# Designing a nanobody against endonuclease YncB

The target is endonuclease YncB from Weeksellaceae: MIKFYSLLLILLSSFCFSQYKVTRVIDGDTIEVLNNKKEKIRIRLAEIDCPEKGQNFSAKATKFTNDAVWNKTVEIEITSVDRYGRSIGKVYYNNKYLSAELVKKGLAIVYRKYSKDMKLIDLENKAKLKKIGIWSDPNFVIPEQFRKLKKKN

The starting nanobody, numbered sequentially along its chain: EVQLVESGGGLVQAGGSLRLSCAASGRTISTYTMGWFRQAPGKERTFVARILPSGDDIYYADSVKGRFTISRDNAKNTVYLQMNSLKPEDTAIYYCAADNVSSDSDDYDYWGQGTQVTVSS

The two are predicted to dock like this:
């Protein structure tokens, strides 16, 4: 009886989404939230990369994320902490996956190194074909390459 | 201003244990997220563990999970890293860092000077 309940508790704890209050939208793929103890956590959105400050569509990506989640309670699955100490999380609001909504609007690219989600890739390809958001700019530089160019000068 | 000083590093054989301490001064760390990072020779500094102010929300890098334990004592203004089952690949300079999450920086705000950990095979 006790061993059965212990096994059941382990299984229930393997998949946990927590609720967080969004207190600040820093940019399109970065938010500040409060946990249930009112502790602040900076969350980097999983699987995507939004335009950097100074790139076209950066303000639109920030506005989208702000309109979607600012001052709301959202569900977050923290999936990792990267080598720089940034908490990486999947953010859900109104039964929508925020990273997917940004990709659908052409306001983020799928970060292929860390995402093999074919649904996200299909959304990105559809946005490319329809020239939505960043895909409407033939001179758009992906954010990773833009960051490298800024470091060189 | 927060000043962080790591101690407890040294030479240890594989399979051994060490406990690192990070003493903070200048300001209480009770509201800061605290982290441990490490840098092996010729490599970039990487994340090891972090602990939120309450001490209850902890995250470990996969490479140390189950072997290392981060803890904090806010009354002593100190953070600890208990390192068990040490491996040669754990050899690095270990840095303590403090993050004021409300800052505009993506990086941790204050860093110690580090303590050397060397694990011999």

All structures and binding changes here are computed predictions, not measurements.

## Trial 1: L52H, D106Q and Y108H

For the L52H/D106Q/Y108H variant, binding to the target probably deteriorates sharply. In the starting design, our first template, L52 in CDR2 rests against target E39 and I41. In CDR3, D106 grazes target R42 and R86, and Y108 grazes G85. The variant has no reliable predicted placement. Polar histidine may suit I41 less than leucine does, but the three effects cannot be separated.

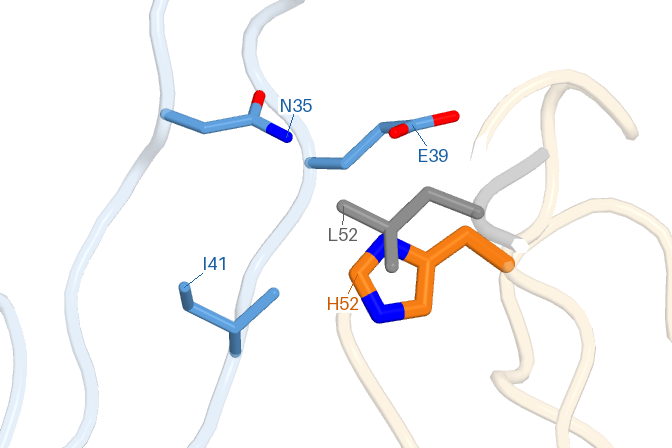
L52H near target N35, E39 and I41, with the old side chain gray, the new one orange and target residues blue. Here and below, any dashes link polar atoms that lie close in one sampled model; only those that persist from model to model count as bonds in the text.

## Trial 2: P53R, D57L and V101Q

Swap in P53R, D57L and V101Q, and the nanobody is predicted to end up a much weaker binder. V101 in CDR3 lies against target K40, I41 and R42, with a backbone hydrogen bond to R42, while P53 and D57 in CDR2 only skim the area around target E39. The new contacts are uncertain. Glutamine may be too polar to replace valine, though either CDR2 substitution could also be responsible.

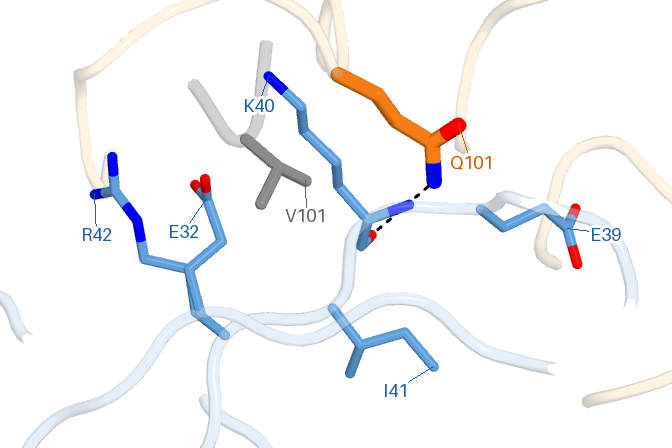
V101Q with target E32, E39, K40, I41 and R42.

## Trial 3: D57W

Grafting D57W onto the template greatly loosens its predicted grip on the target. Binder D57 has only marginal contact with target N35, E39 and I41, yet replacing it leaves no dependable bound arrangement. Tryptophan may be too bulky here, although the contacts do not establish a cause.

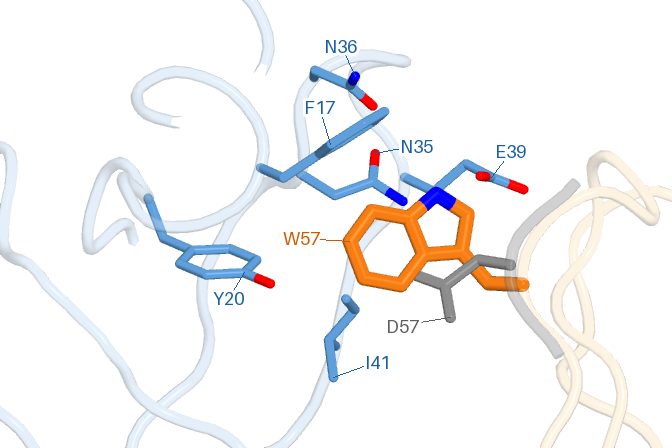
D57W with nearby target residues, including N35, E39 and I41.

## Trial 4: V101I, D104P and D106P

For the V101I/D104P/D106P variant, the computed affinity declines. Isoleucine enlarges the side chain facing target K40, I41 and R42, and D104P removes an acid that forms a salt bridge with target R24. Prolines also restrict the backbone and could reshape CDR3, but without a trustworthy complex this remains conjecture.

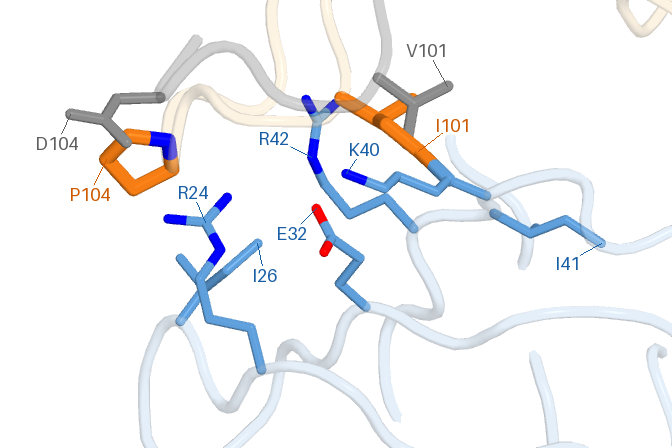
V101I and D104P with target residues including R24, K40, I41 and R42.

## Trial 5: D57G, D106T and Y108N

Introduced into the binder, D57G, D106T and Y108N compromise its predicted affinity. All three original residues touch the target only lightly, and the variant's placement is unclear, so contacts explain little. Glycine might make CDR2 too flexible, or CDR3 might miss the aromatic ring beside target G85.

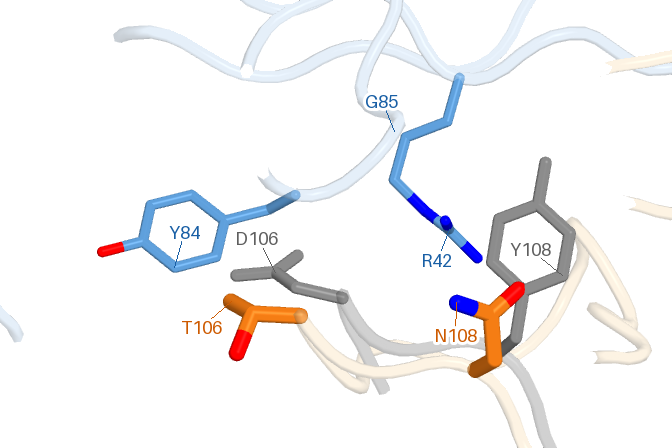
D106T and Y108N with target R42, Y84 and G85.

## Trial 6: Y108W

For the Y108W variant, binding to the target probably improves. Where tyrosine brushes only target G85, the larger tryptophan also reaches Y84, still lightly. Elsewhere in CDR3, S103 gains a backbone hydrogen bond to target R42, and D106 settles against target R86 in a salt bridge. The ring may therefore help by positioning the loop. This variant becomes the template.

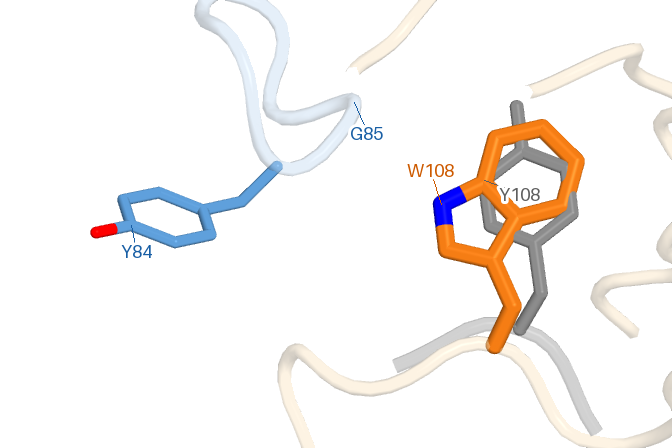
Y108W with target Y84 and G85.

## Trial 7: Y59F and D104S

Swap in Y59F and D104S, and the nanobody is expected to bind more strongly. In CDR2, losing tyrosine's hydroxyl removes a hydrogen bond to the backbone of target T79, but the ring keeps its contact with S80 and V81 and adds I78. Phenylalanine plausibly suits this largely hydrophobic patch.

D104S gives up the salt bridge to target R24 and makes no lasting contact in return, while the binder's framework E44 gains packing against target R83. Either substitution could drive the gain, and both join Y108W in the template.

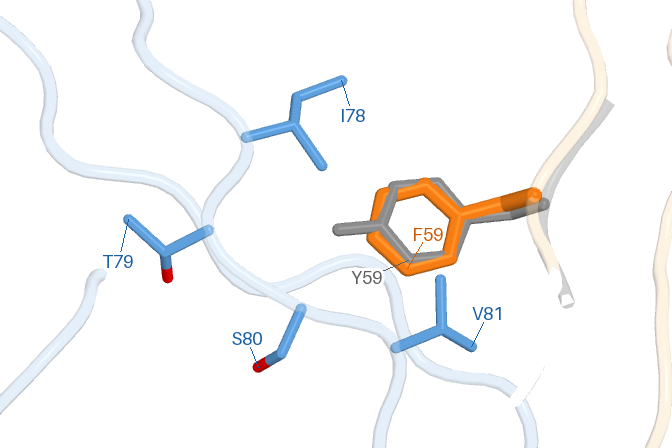
Y59F with target I78, T79, S80 and V81.

## Trial 8: L52Y and V101Q

Grafting L52Y and V101Q onto the template severely loosens its modelled grip. Binder L52 and V101 both press against target I41, and their replacements are larger and more polar. No convincing complex emerges. V101Q has now appeared in two large losses, which makes it suspect, though neither trial tests it alone.

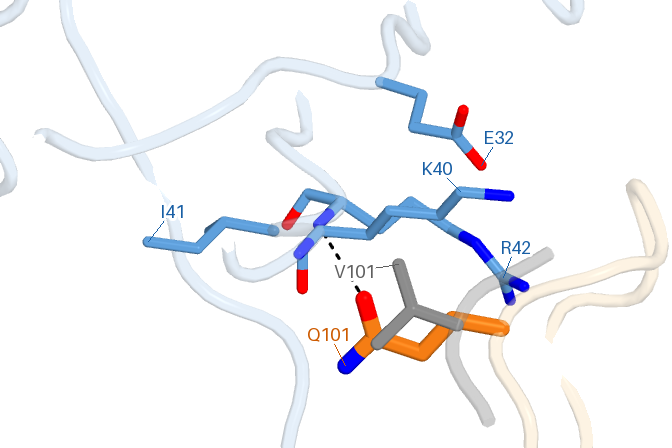
V101Q with target E32, K40, I41 and R42.

## Trial 9: S54E and D99W

For the S54E/D99W variant, the predicted affinity declines steeply. S54 in CDR2 hydrogen-bonds to target E39 through both backbone and side chain, and D99 in CDR3 forms a salt bridge with target R42. The new geometry is unresolved, but glutamate could repel E39, and tryptophan cannot supply the charge that pairs with R42.

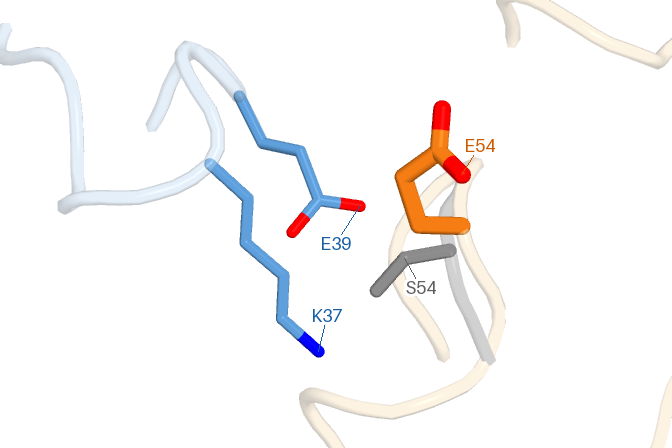
S54E with target K37 and E39.

## Trial 10: R50K

Introduced into the binder, R50K leaves the predicted affinity roughly conserved. Arginine at this CDR2 position just reaches target I78 and S87. The slimmer lysine lies against V81 and hydrogen-bonds to S87 and the backbone of G85.

Binder D57 and W108 gain hydrogen bonds too, but D57 approaches the like-charged target E39, and binder F59 loses its packing against S80. These changes may cancel out. The template stays as it is.

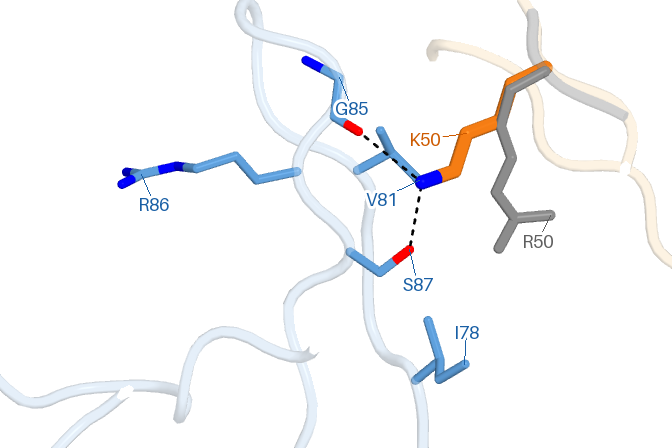
R50K with target I78, V81, G85, R86 and S87.

## Trial 11: R50N, P53S and S105F

For the R50N/P53S/S105F variant, binding probably deteriorates. N50 only grazes target V81, S53 trades proline's packing against target E39 for hydrogen bonds, and F105 retains the backbone bond from CDR3 to target R42. Other polar contacts appear, but binder E44, D56 and F59 each lose some packing. That loss, or a floppier CDR2 without proline, may outweigh the new bonds.

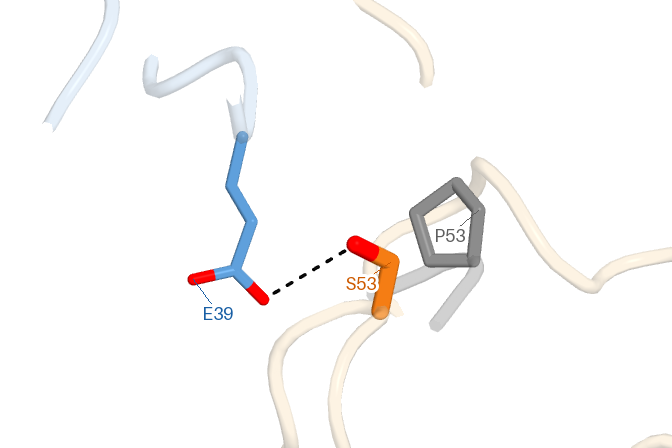
P53S with target E39.

## Trial 12: L52V and S54Y

Swap in L52V and S54Y, and the nanobody is predicted to bind far more weakly. Valine shortens the side chain that reaches target E39 and I41, while tyrosine puts a large ring where serine hydrogen-bonds to E39. Either could disturb the fit of CDR2, but the modelled complex is too uncertain to show how.

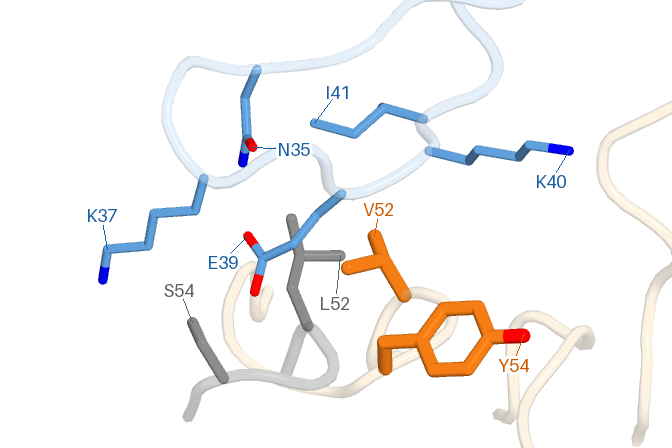
L52V and S54Y with target N35, K37, E39, K40 and I41.

## Trial 13: D99Q

Grafting D99Q onto the template drastically loosens its computed grip. Neutral glutamine loses the salt bridge to target R42 and finds no stable partner. Binder S102 also loses hydrogen bonds to target R24 and K40, and framework F47 loses its backbone bond with target R83. Such scattered losses suggest that aspartate helps hold the wider interface in place.

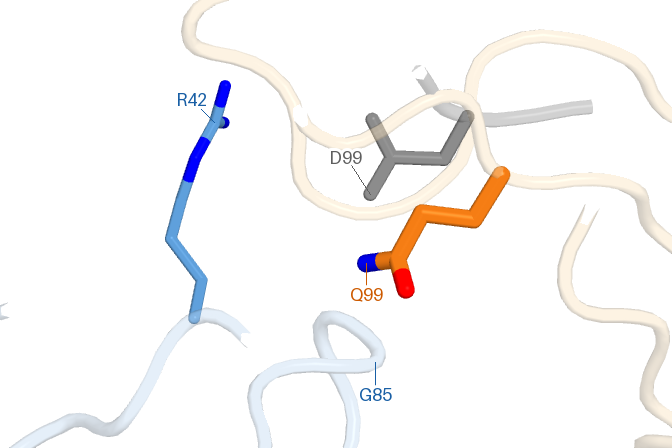
D99Q with target R42 and G85.

## Trial 14: D106I

For the D106I variant, the expected affinity declines. Isoleucine still leans on target R86 but cannot form aspartate's salt bridge. Binder W108 gains a hydrogen bond to the backbone of target Y84, while binder E44 loses packing against R83. In this template, the charge pair seems worth more than the added hydrophobic surface.

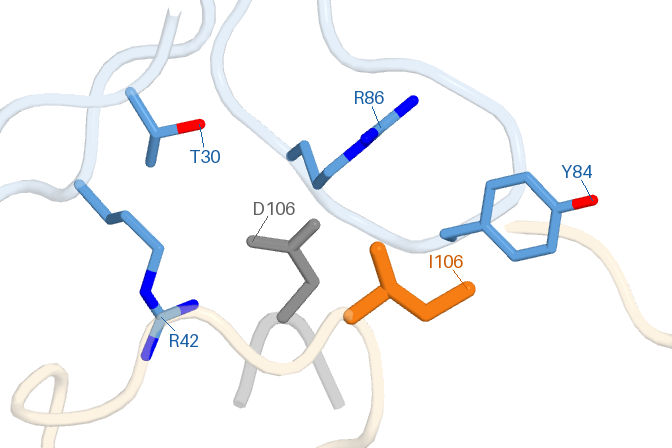
D106I with target T30, R42, Y84 and R86.

## Trial 15: L52V and D57E

Introduced together, L52V and D57E badly compromise the predicted affinity. Valine keeps contact with target E39 but no longer reaches I41, while the longer E57 hydrogen-bonds to target N35. Binder F37, E44 and F59 also lose some packing. Losing I41 could explain why both L52V variants fare poorly, although neither isolates that substitution.

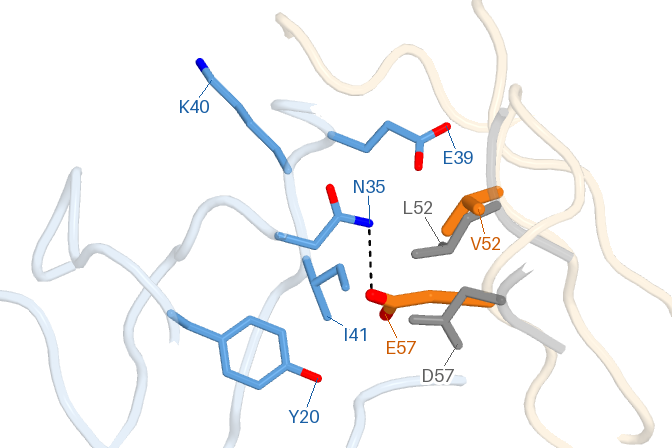
L52V and D57E with target Y20, N35, E39, K40 and I41.

## Trial 16: R50K, V101Y and D106I

For the R50K/V101Y/D106I variant, binding to the target probably improves. Y101 keeps valine's contacts with target K40, I41 and R42, offering them a broad ring. K50 again engages target V81, G85 and S87, and I106 now rests against Y84 as well as R86. Binder N100 and W108 gain hydrogen bonds to target K40 and Y84, respectively, while the salt bridges from positions 99 and 106 disappear.

Alone, R50K is about neutral and D106I is harmful, which points to V101Y or to cooperation among the three. All three are carried forward.

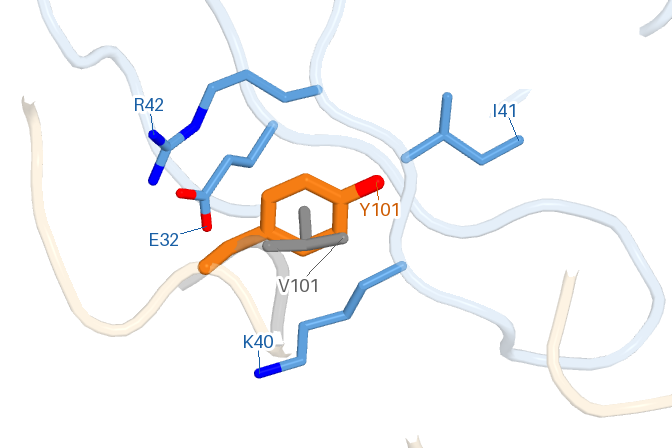
V101Y with target E32, K40, I41 and R42.

## R50K, Y59F, V101Y, D104S, D106I and Y108W together

The best design combines trials 6, 7 and 16. Its interface is confidently modelled, and it is predicted to bind far better than the starting nanobody.

Its sequence is: EVQLVESGGGLVQAGGSLRLSCAASGRTISTYTMGWFRQAPGKERTFVAKILPSGDDIFYADSVKGRFTISRDNAKNTVYLQMNSLKPEDTAIYYCAADNYSSSSIDWDYWGQGTQVTVSS

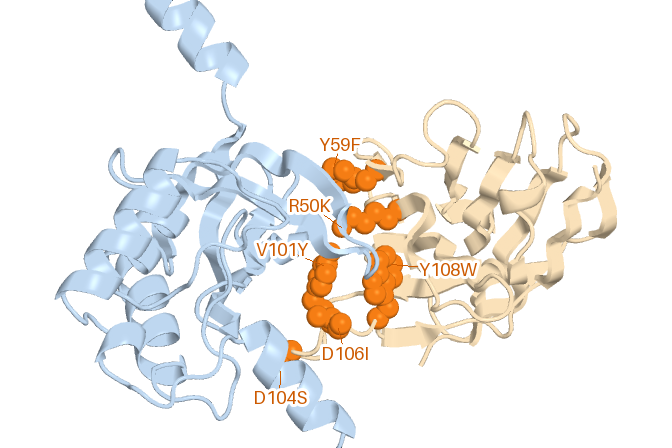
The final complex, with the target pale blue, the binder pale orange and side chains that differ from the start as orange spheres.

## What this target wants from a binder

Along the target strand from E39 to R42, the predictions favor hydrophobic packing supported by hydrogen bonds. Binder L52 and Y101 cover I41, P53 and the small, polar S54 meet E39, and the CDR3 backbone bonds to K40 and R42. Nearby, the binder's acidic D56 and D57 pair with target K37.

From target I78 to S87, they favor aromatic side chains at binder positions 37, 47, 59 and 108, with binder E44 pairing with R83. Lysine at 50 adds hydrogen bonds without a clear benefit alone, and isoleucine at 106 is favored only alongside K50 and Y101.

The predictions argue against tryptophan at binder position 57 and against replacing D99, even though its salt bridge is absent from the final complex. On the weaker evidence of combined substitutions, they also discourage changing L52, P53 or S54, placing glutamine at 101, or adding prolines to CDR3.